The target is a 2Fe-2S ferredoxin: MIPQTVKVIFIINDTEEKMVDAQIGLSLLEVAHHNKIDLEGACEGSLACSTCHVIVDPGWYKKLPLPVEEEEDMLDLAFGLTNTSRLGCQIIITEELDGLIVKLPIATRNVSLL

The starting binder is a nanobody, numbered sequentially along its chain: EVQLVESGGGVVQPGGSLRLSCAASGFTSSEYTDAWYRQAAGIERELIASITPSGSTYYVDSVKGRFTISRDNSENTMYLQMNSLRAEDTGLYYCARWDLTPRGRLYWGQGTLVTVSS

A model of the two together, with the target as the first chain:
């Protein structure tokens, strides 16, 4: 059977990169969680928060459907908003997104018992 | 004042090769995703290749296996090696640099023309 995944690259902490297989039809938030990538999604994709904020590679940003007004309004609350910011829960993986590059805006802080 | 300057475009026969260069100046960080875009007549610019700070590369399907993006940090220059060129590769080629800091600016060169024709 034909595979239903594409490659997505998450840039974490400005330098760490994780390339994952992203199932077509999932949101980017779901892809992150399935691959243990620390992208927050406090409202679980309900557009009630901006914690799944990602910064999309500008060349890829133009390939995404335009955000709906509700997403735009919630994005305005995100820390570190850029011209290519989206909410990860609103990005649905399609075949055309093979090679999508996004950056997580929040560095993961490891507060392990030192 | 940051600047990107492309060079290396020209006219080439189908099946031929070209190497594009993009000289960067004025940048103060090393945390960029560098990329090449292509614009054919009447079409919006499209991303065709990119390279991350760690050196991971991505290519769109239409150029995969034929084009190679690379970067020489000591020369502050990125490259696009284009092999097995086809007529549909004709277009204006732009280098671009995406600053991965929180401010996230995208910088562009002015473009270099590649024409593939017999």

All structures, and every gain, loss or tie in binding, are computed rather than measured.

Predicted binding after S54T is worse than that of the running best, here the starting design. In CDR2, S54 hydrogen-bonds to the target's E17 through both backbone and side chain. Threonine keeps the hydroxyl, so its branching methyl may be the trouble, but the mutant has no reliable docking in which to check that.

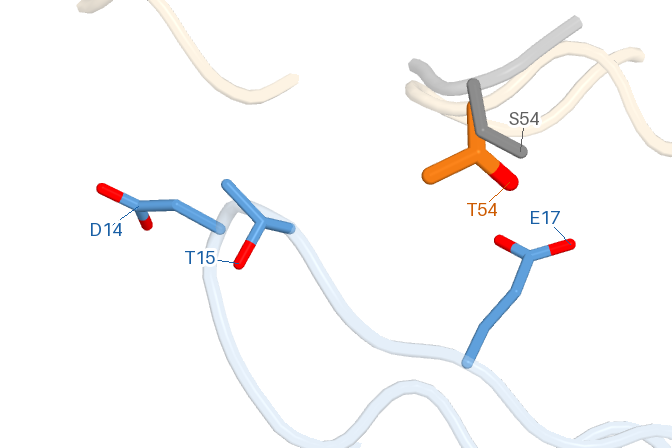
S54T, with the old side chain in gray, the new one in orange, and target residues D14, T15 and E17 in blue. Here and below, any dashes link polar atoms that lie close in one sampled model; the text counts only contacts that most of the models share.

There is reason to expect that T33V makes binding to the target much stronger. In CDR1, T33 only grazes the target's I11 and D57, and valine keeps those light contacts while also brushing I101. The side chains are almost the same shape, so the gain probably comes from having a methyl instead of a hydroxyl near the isoleucines. This mutant becomes the running best.

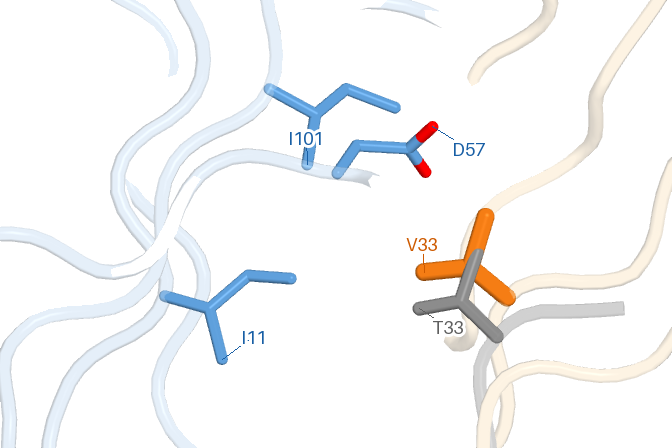
T33V beside target residues I11, D57 and I101.

P53Q+Y58H renders the binder far less potent at binding the target, by prediction. Within CDR2, P53 lies lightly against the target's E17 and Y58 rests on its W60. The mutant cannot be placed with confidence. Losing proline may loosen the loop, and histidine may cover the tryptophan less well, but the effects cannot be separated.

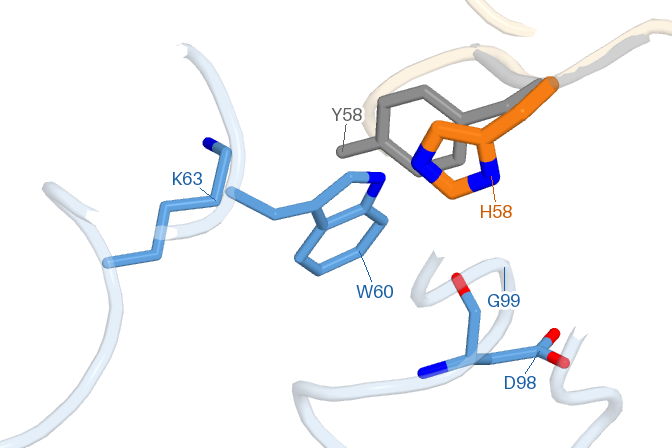
Y58H, laid onto the earlier design's pose, with target residues W60, K63, D98 and G99.

For the S56A+P102Y mutant, the computed strength of binding stays about level. Alanine at CDR2 position 56 gives up the hydrogen bond to the target's E17 and merely skims I9, E17 and M19. In CDR3, proline's contact with target I106 gives way to tyrosine's faint ones with D14 and K103. The binder's framework L47 picks up target W60, while its W98 loses target K103. These shifts may offset one another, and the running best is unchanged.

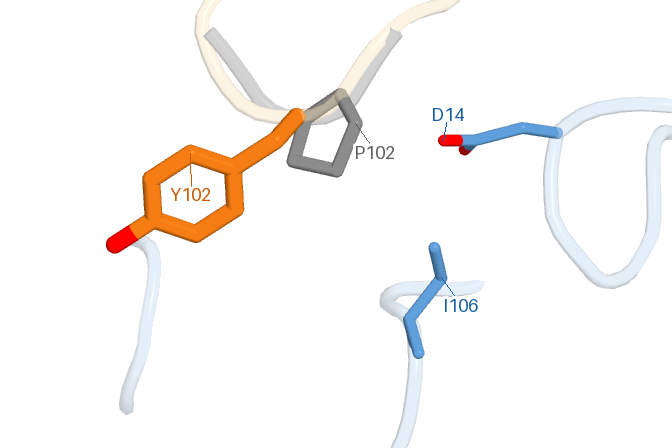
P102Y with target residues D14 and I106.

The binder bearing S56T+L100V is predicted to engage the target less tightly than the running best does. T56 keeps the hydrogen bond to target E17 and adds packing against M19. In CDR3, V100 preserves leucine's contact with target I11 and its backbone hydrogen bond to K103. The binder's E31 and Y58 even gain contacts with target D14 and D98, respectively, so the contacts do not explain the loss.

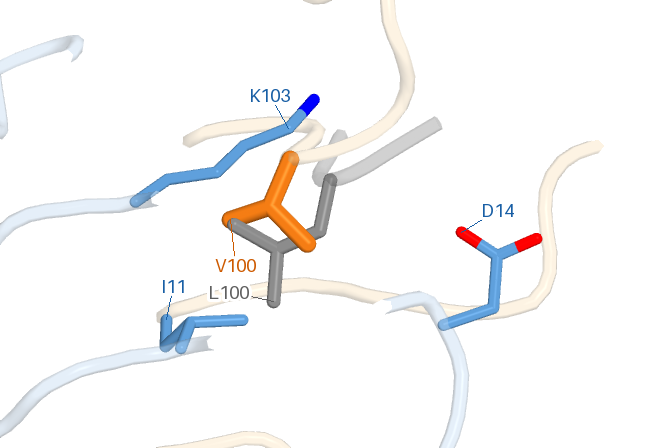
L100V with target residues I11, D14 and K103.

With V33N, interaction with the target is expected to be disfavoured. Asparagine forms a hydrogen bond to target D57 in place of valine's glancing contacts with I11, D57 and I101. Presumably that bond does not repay the cost of stripping water from an amide in partly greasy surroundings. Valine, which outperforms both polar residues seen here, stays.

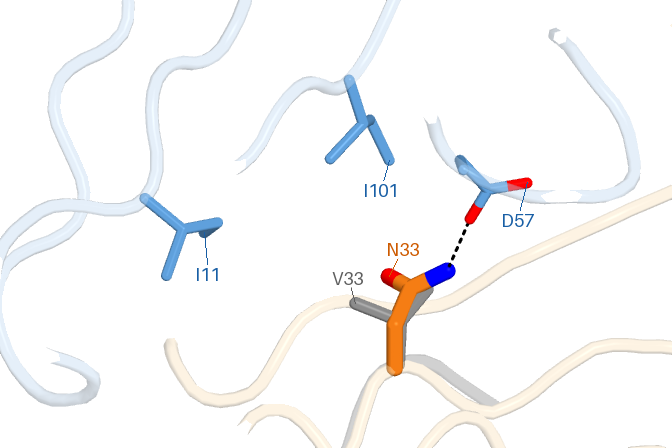
V33N beside target residues I11, D57 and I101.

Modelled binding after S56Q is on par with that of the running best. Glutamine trades serine's hydrogen bond to target E17 for packing against M19, and the binder's E31 gains a contact with target T15. The bond from position 56 thus looks replaceable, but the substitution is not carried forward.

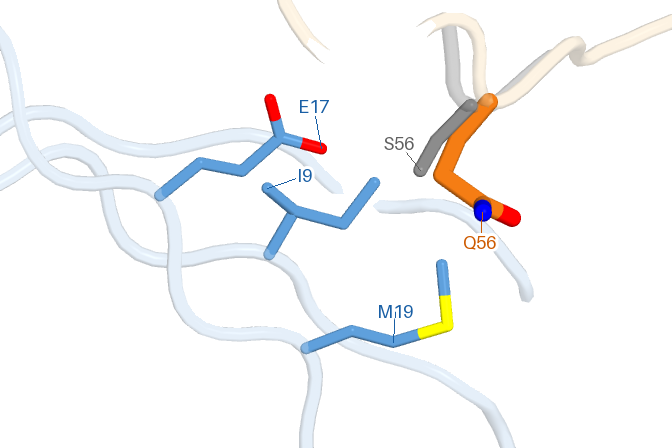
S56Q with target residues I9, E17 and M19.

There is reason to expect that S50I makes binding much weaker. S50 of CDR2 only just reaches the target's I101, and with isoleucine there no convincing complex emerges. A hydrophobic neighbour does not guarantee room for a hydrophobic partner, and the larger, branched side chain probably crowds the interface.

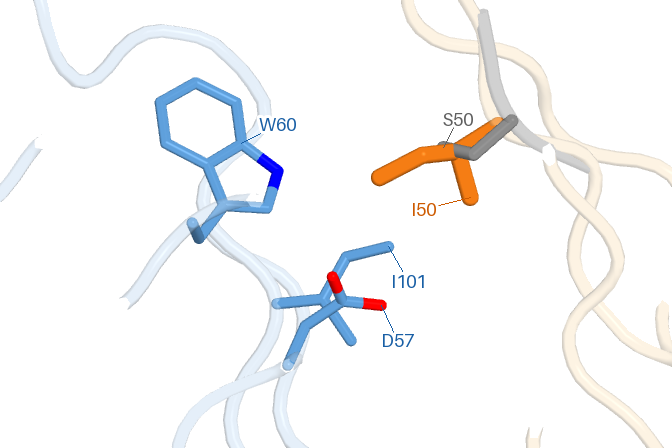
S50I, laid onto the earlier design's pose, with target residues D57, W60 and I101.

Y58R+T101R is predicted to render the binder less potent at binding the target. Where tyrosine lies on target W60, R58 makes a salt bridge with D98 and touches K7, I9 and G99, while the binder's L47 gains contact with W60. In CDR3, R101 retains threonine's backbone hydrogen bond to target K103. An exposed salt bridge may be poor compensation for aromatic packing, although neither substitution is tested alone.

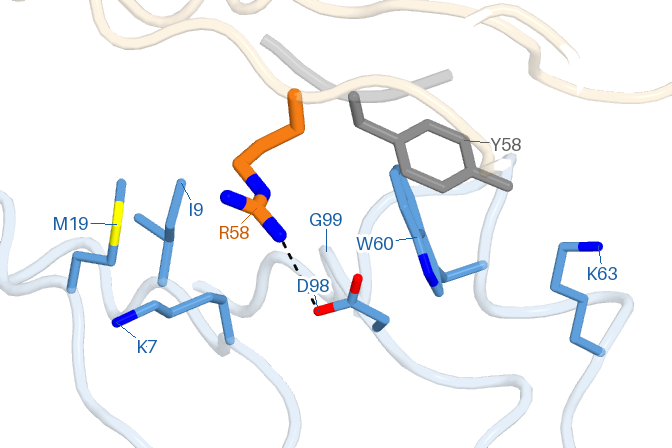
Y58R with nearby target residues, including K7, I9, W60, D98 and G99.

For the V33T+W98R mutant, the predicted strength of binding shrinks sharply. W98 of CDR3 spreads over the target's I55, V56, D57, P58 and K103, and V33 sits lightly by I11, D57 and I101. The mutant finds no dependable binding position. Threonine has already fared much worse than valine at 33, so this pair cannot reveal what the arginine costs.

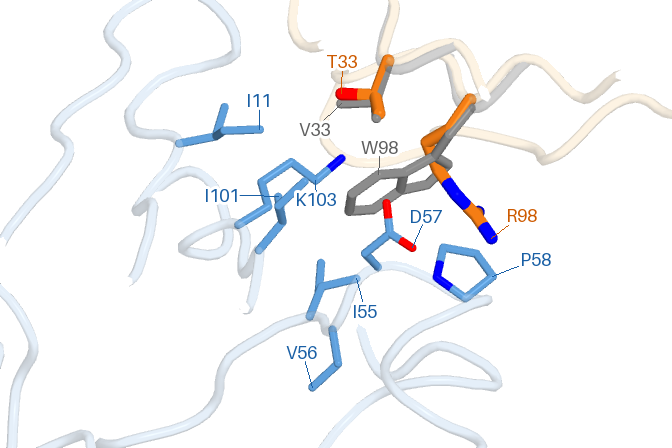
W98R and V33T, laid onto the earlier design's pose, with target residues including I11, D57, P58, I101 and K103.

The binder bearing S54T+W98R is expected to engage the target far less tightly than the running best does. This mutant alters both the serine that bonds to target E17 and the tryptophan that covers target I55 through P58, and its placement is uncertain. S54T is unfavourable alone in the starting design, so the blame again cannot be apportioned.

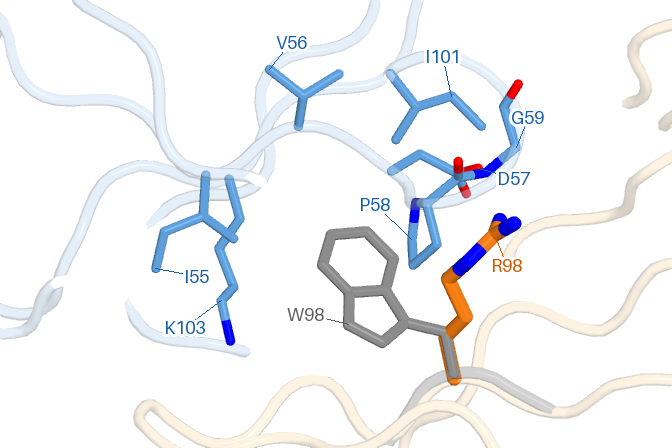
W98R, laid onto the earlier design's pose, with target residues I55 through G59, I101 and K103.

With W98R alone, the computed interaction with the target is strongly disfavoured. No trustworthy complex results, and here the substitution is isolated. The broad, flat indole appears to supply packing across target I55 through P58 that a flexible, charged side chain cannot. Arginine might pair with target D57, but it would also bring positive charge near K103.

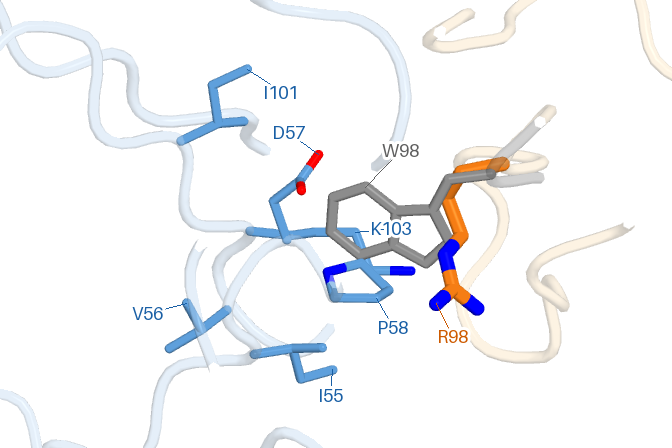
W98R, laid onto the earlier design's pose, with target residues I55 through P58, I101 and K103.

Predicted binding after E31R+S54H is better than that of the running best. In CDR1, E31 hardly meets target D14 and T15, whereas R31 hydrogen-bonds to the backbone of N13 and D14 and lies against D14. H54 loses serine's side-chain bond to target E17 but keeps the backbone one and leans on E16 and E17. The binder's L47 and T52 also gain target W60 and I9, respectively. Replacing a negative charge with a positive one plausibly suits this acidic stretch, though the credit belongs to the pair. Both join V33 in the running best.

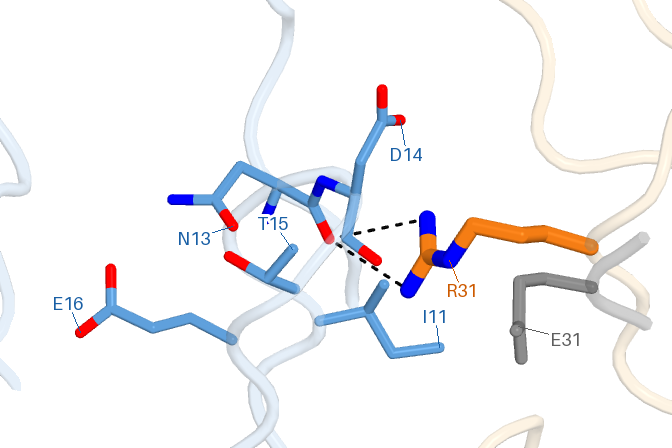
E31R with target residues I11 and N13 through E16.

There is reason to expect that S56N+P102G makes binding stronger. N56 keeps the hydrogen bond to target E17 while also packing against I9 and M19. G102 gives up proline's contact with target I106 and makes backbone hydrogen bonds to D14 and K103, perhaps because glycine offers flexibility and an amide hydrogen that proline lacks. The binder's R31 shifts from target N13 and D14 to T15, its R103 gains target T82, and its T52 loses target I9. Either substitution could be responsible, and both are carried forward.

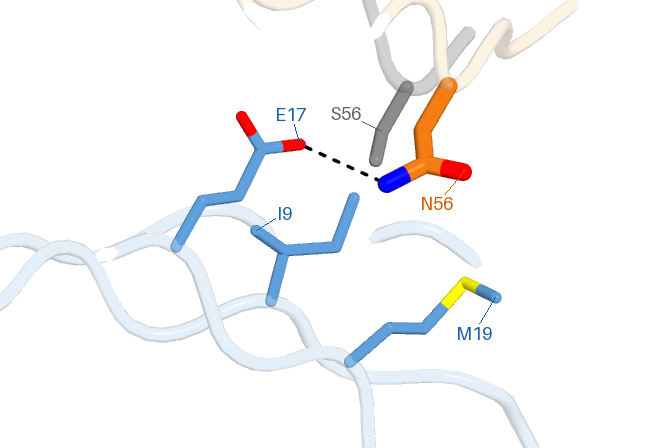
S56N with target residues I9, E17 and M19.

R31E+W98R renders the binder far less potent at binding the target, according to the prediction. In the running best, R31 hydrogen-bonds to the backbone of target T15 and W98 covers V56, D57, P58 and K103. The mutant has no credible docking. W98R is very damaging alone in an earlier background, so any added cost of returning glutamate to the acidic stretch is hidden.

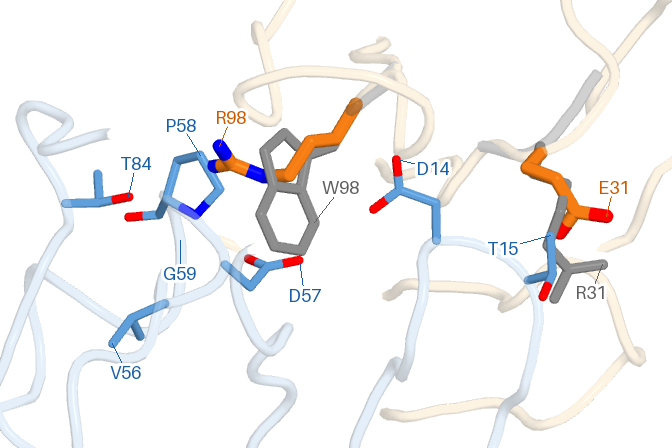
W98R and R31E, laid onto the earlier design's pose, with target residues including D14, T15, V56, D57 and P58.

For the L100I mutant, the modelled strength of binding persists more or less unchanged. Isoleucine keeps the packing against target I11 and the backbone hydrogen bond to K103, but loses leucine's packing against that lysine. Meanwhile the binder's T101 gains contact with target D14. The site seems to accept either isomer, and leucine is retained.

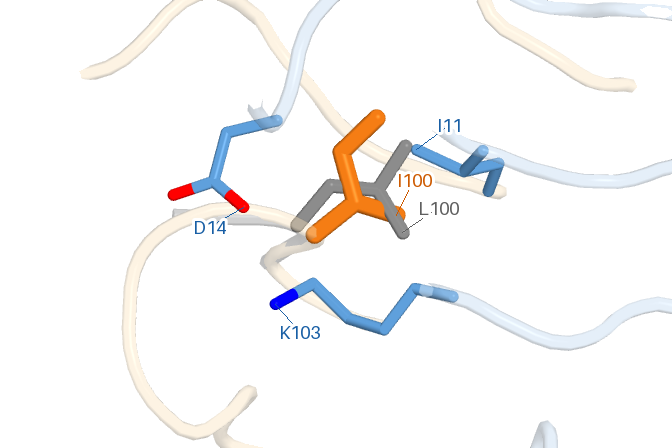
L100I with target residues I11, D14 and K103.

The best design overall carries E31R+T33V+S54H+S56N+P102G. It is predicted to bind far better than the starting design, with a confidently modelled interface.

Its sequence is: EVQLVESGGGVVQPGGSLRLSCAASGFTSSRYVDAWYRQAAGIERELIASITPHGNTYYVDSVKGRFTISRDNSENTMYLQMNSLRAEDTGLYYCARWDLTGRGRLYWGQGTLVTVSS

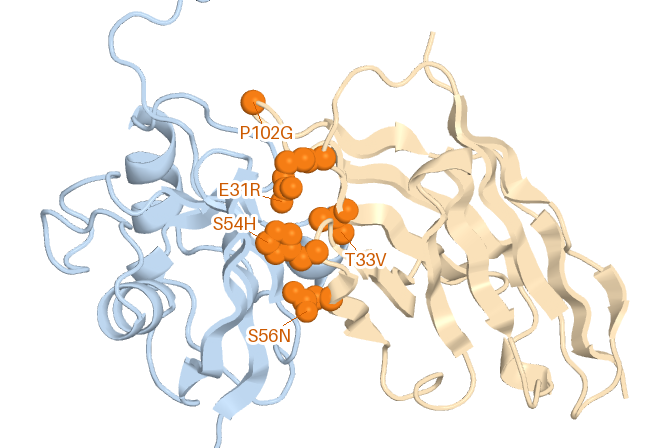
The whole final complex, with the target in pale blue, the binder in pale orange and the side chains that differ from the start as orange spheres.

Against this ferredoxin, the predictions favour a binder with a hydrophobic centre: tryptophan at 98 over target V56 through P58 and K103, valine at 33 beside target I11 and I101, and leucine or isoleucine at 100 against target I11. Tyrosine at 58, lying on target W60, appears worth keeping, although it is only replaced in double mutants. The binder's Y37, R45, L47 and L106, never varied, hold the target helix at P58, G59 and K62.

Around that centre, the predictions favour hydrogen bonds to the target's acidic stretch from D14 to E17. Alongside the binder's T52, these come from arginine at 31 with histidine at 54, and from asparagine at 56 with glycine at 102, each supported as a pair. The backbone at binder positions 100 and 102 also secures target K103. The substitutions to avoid are arginine at 98, a bulky residue such as isoleucine at 50, polar threonine or asparagine at 33, and threonine at 54.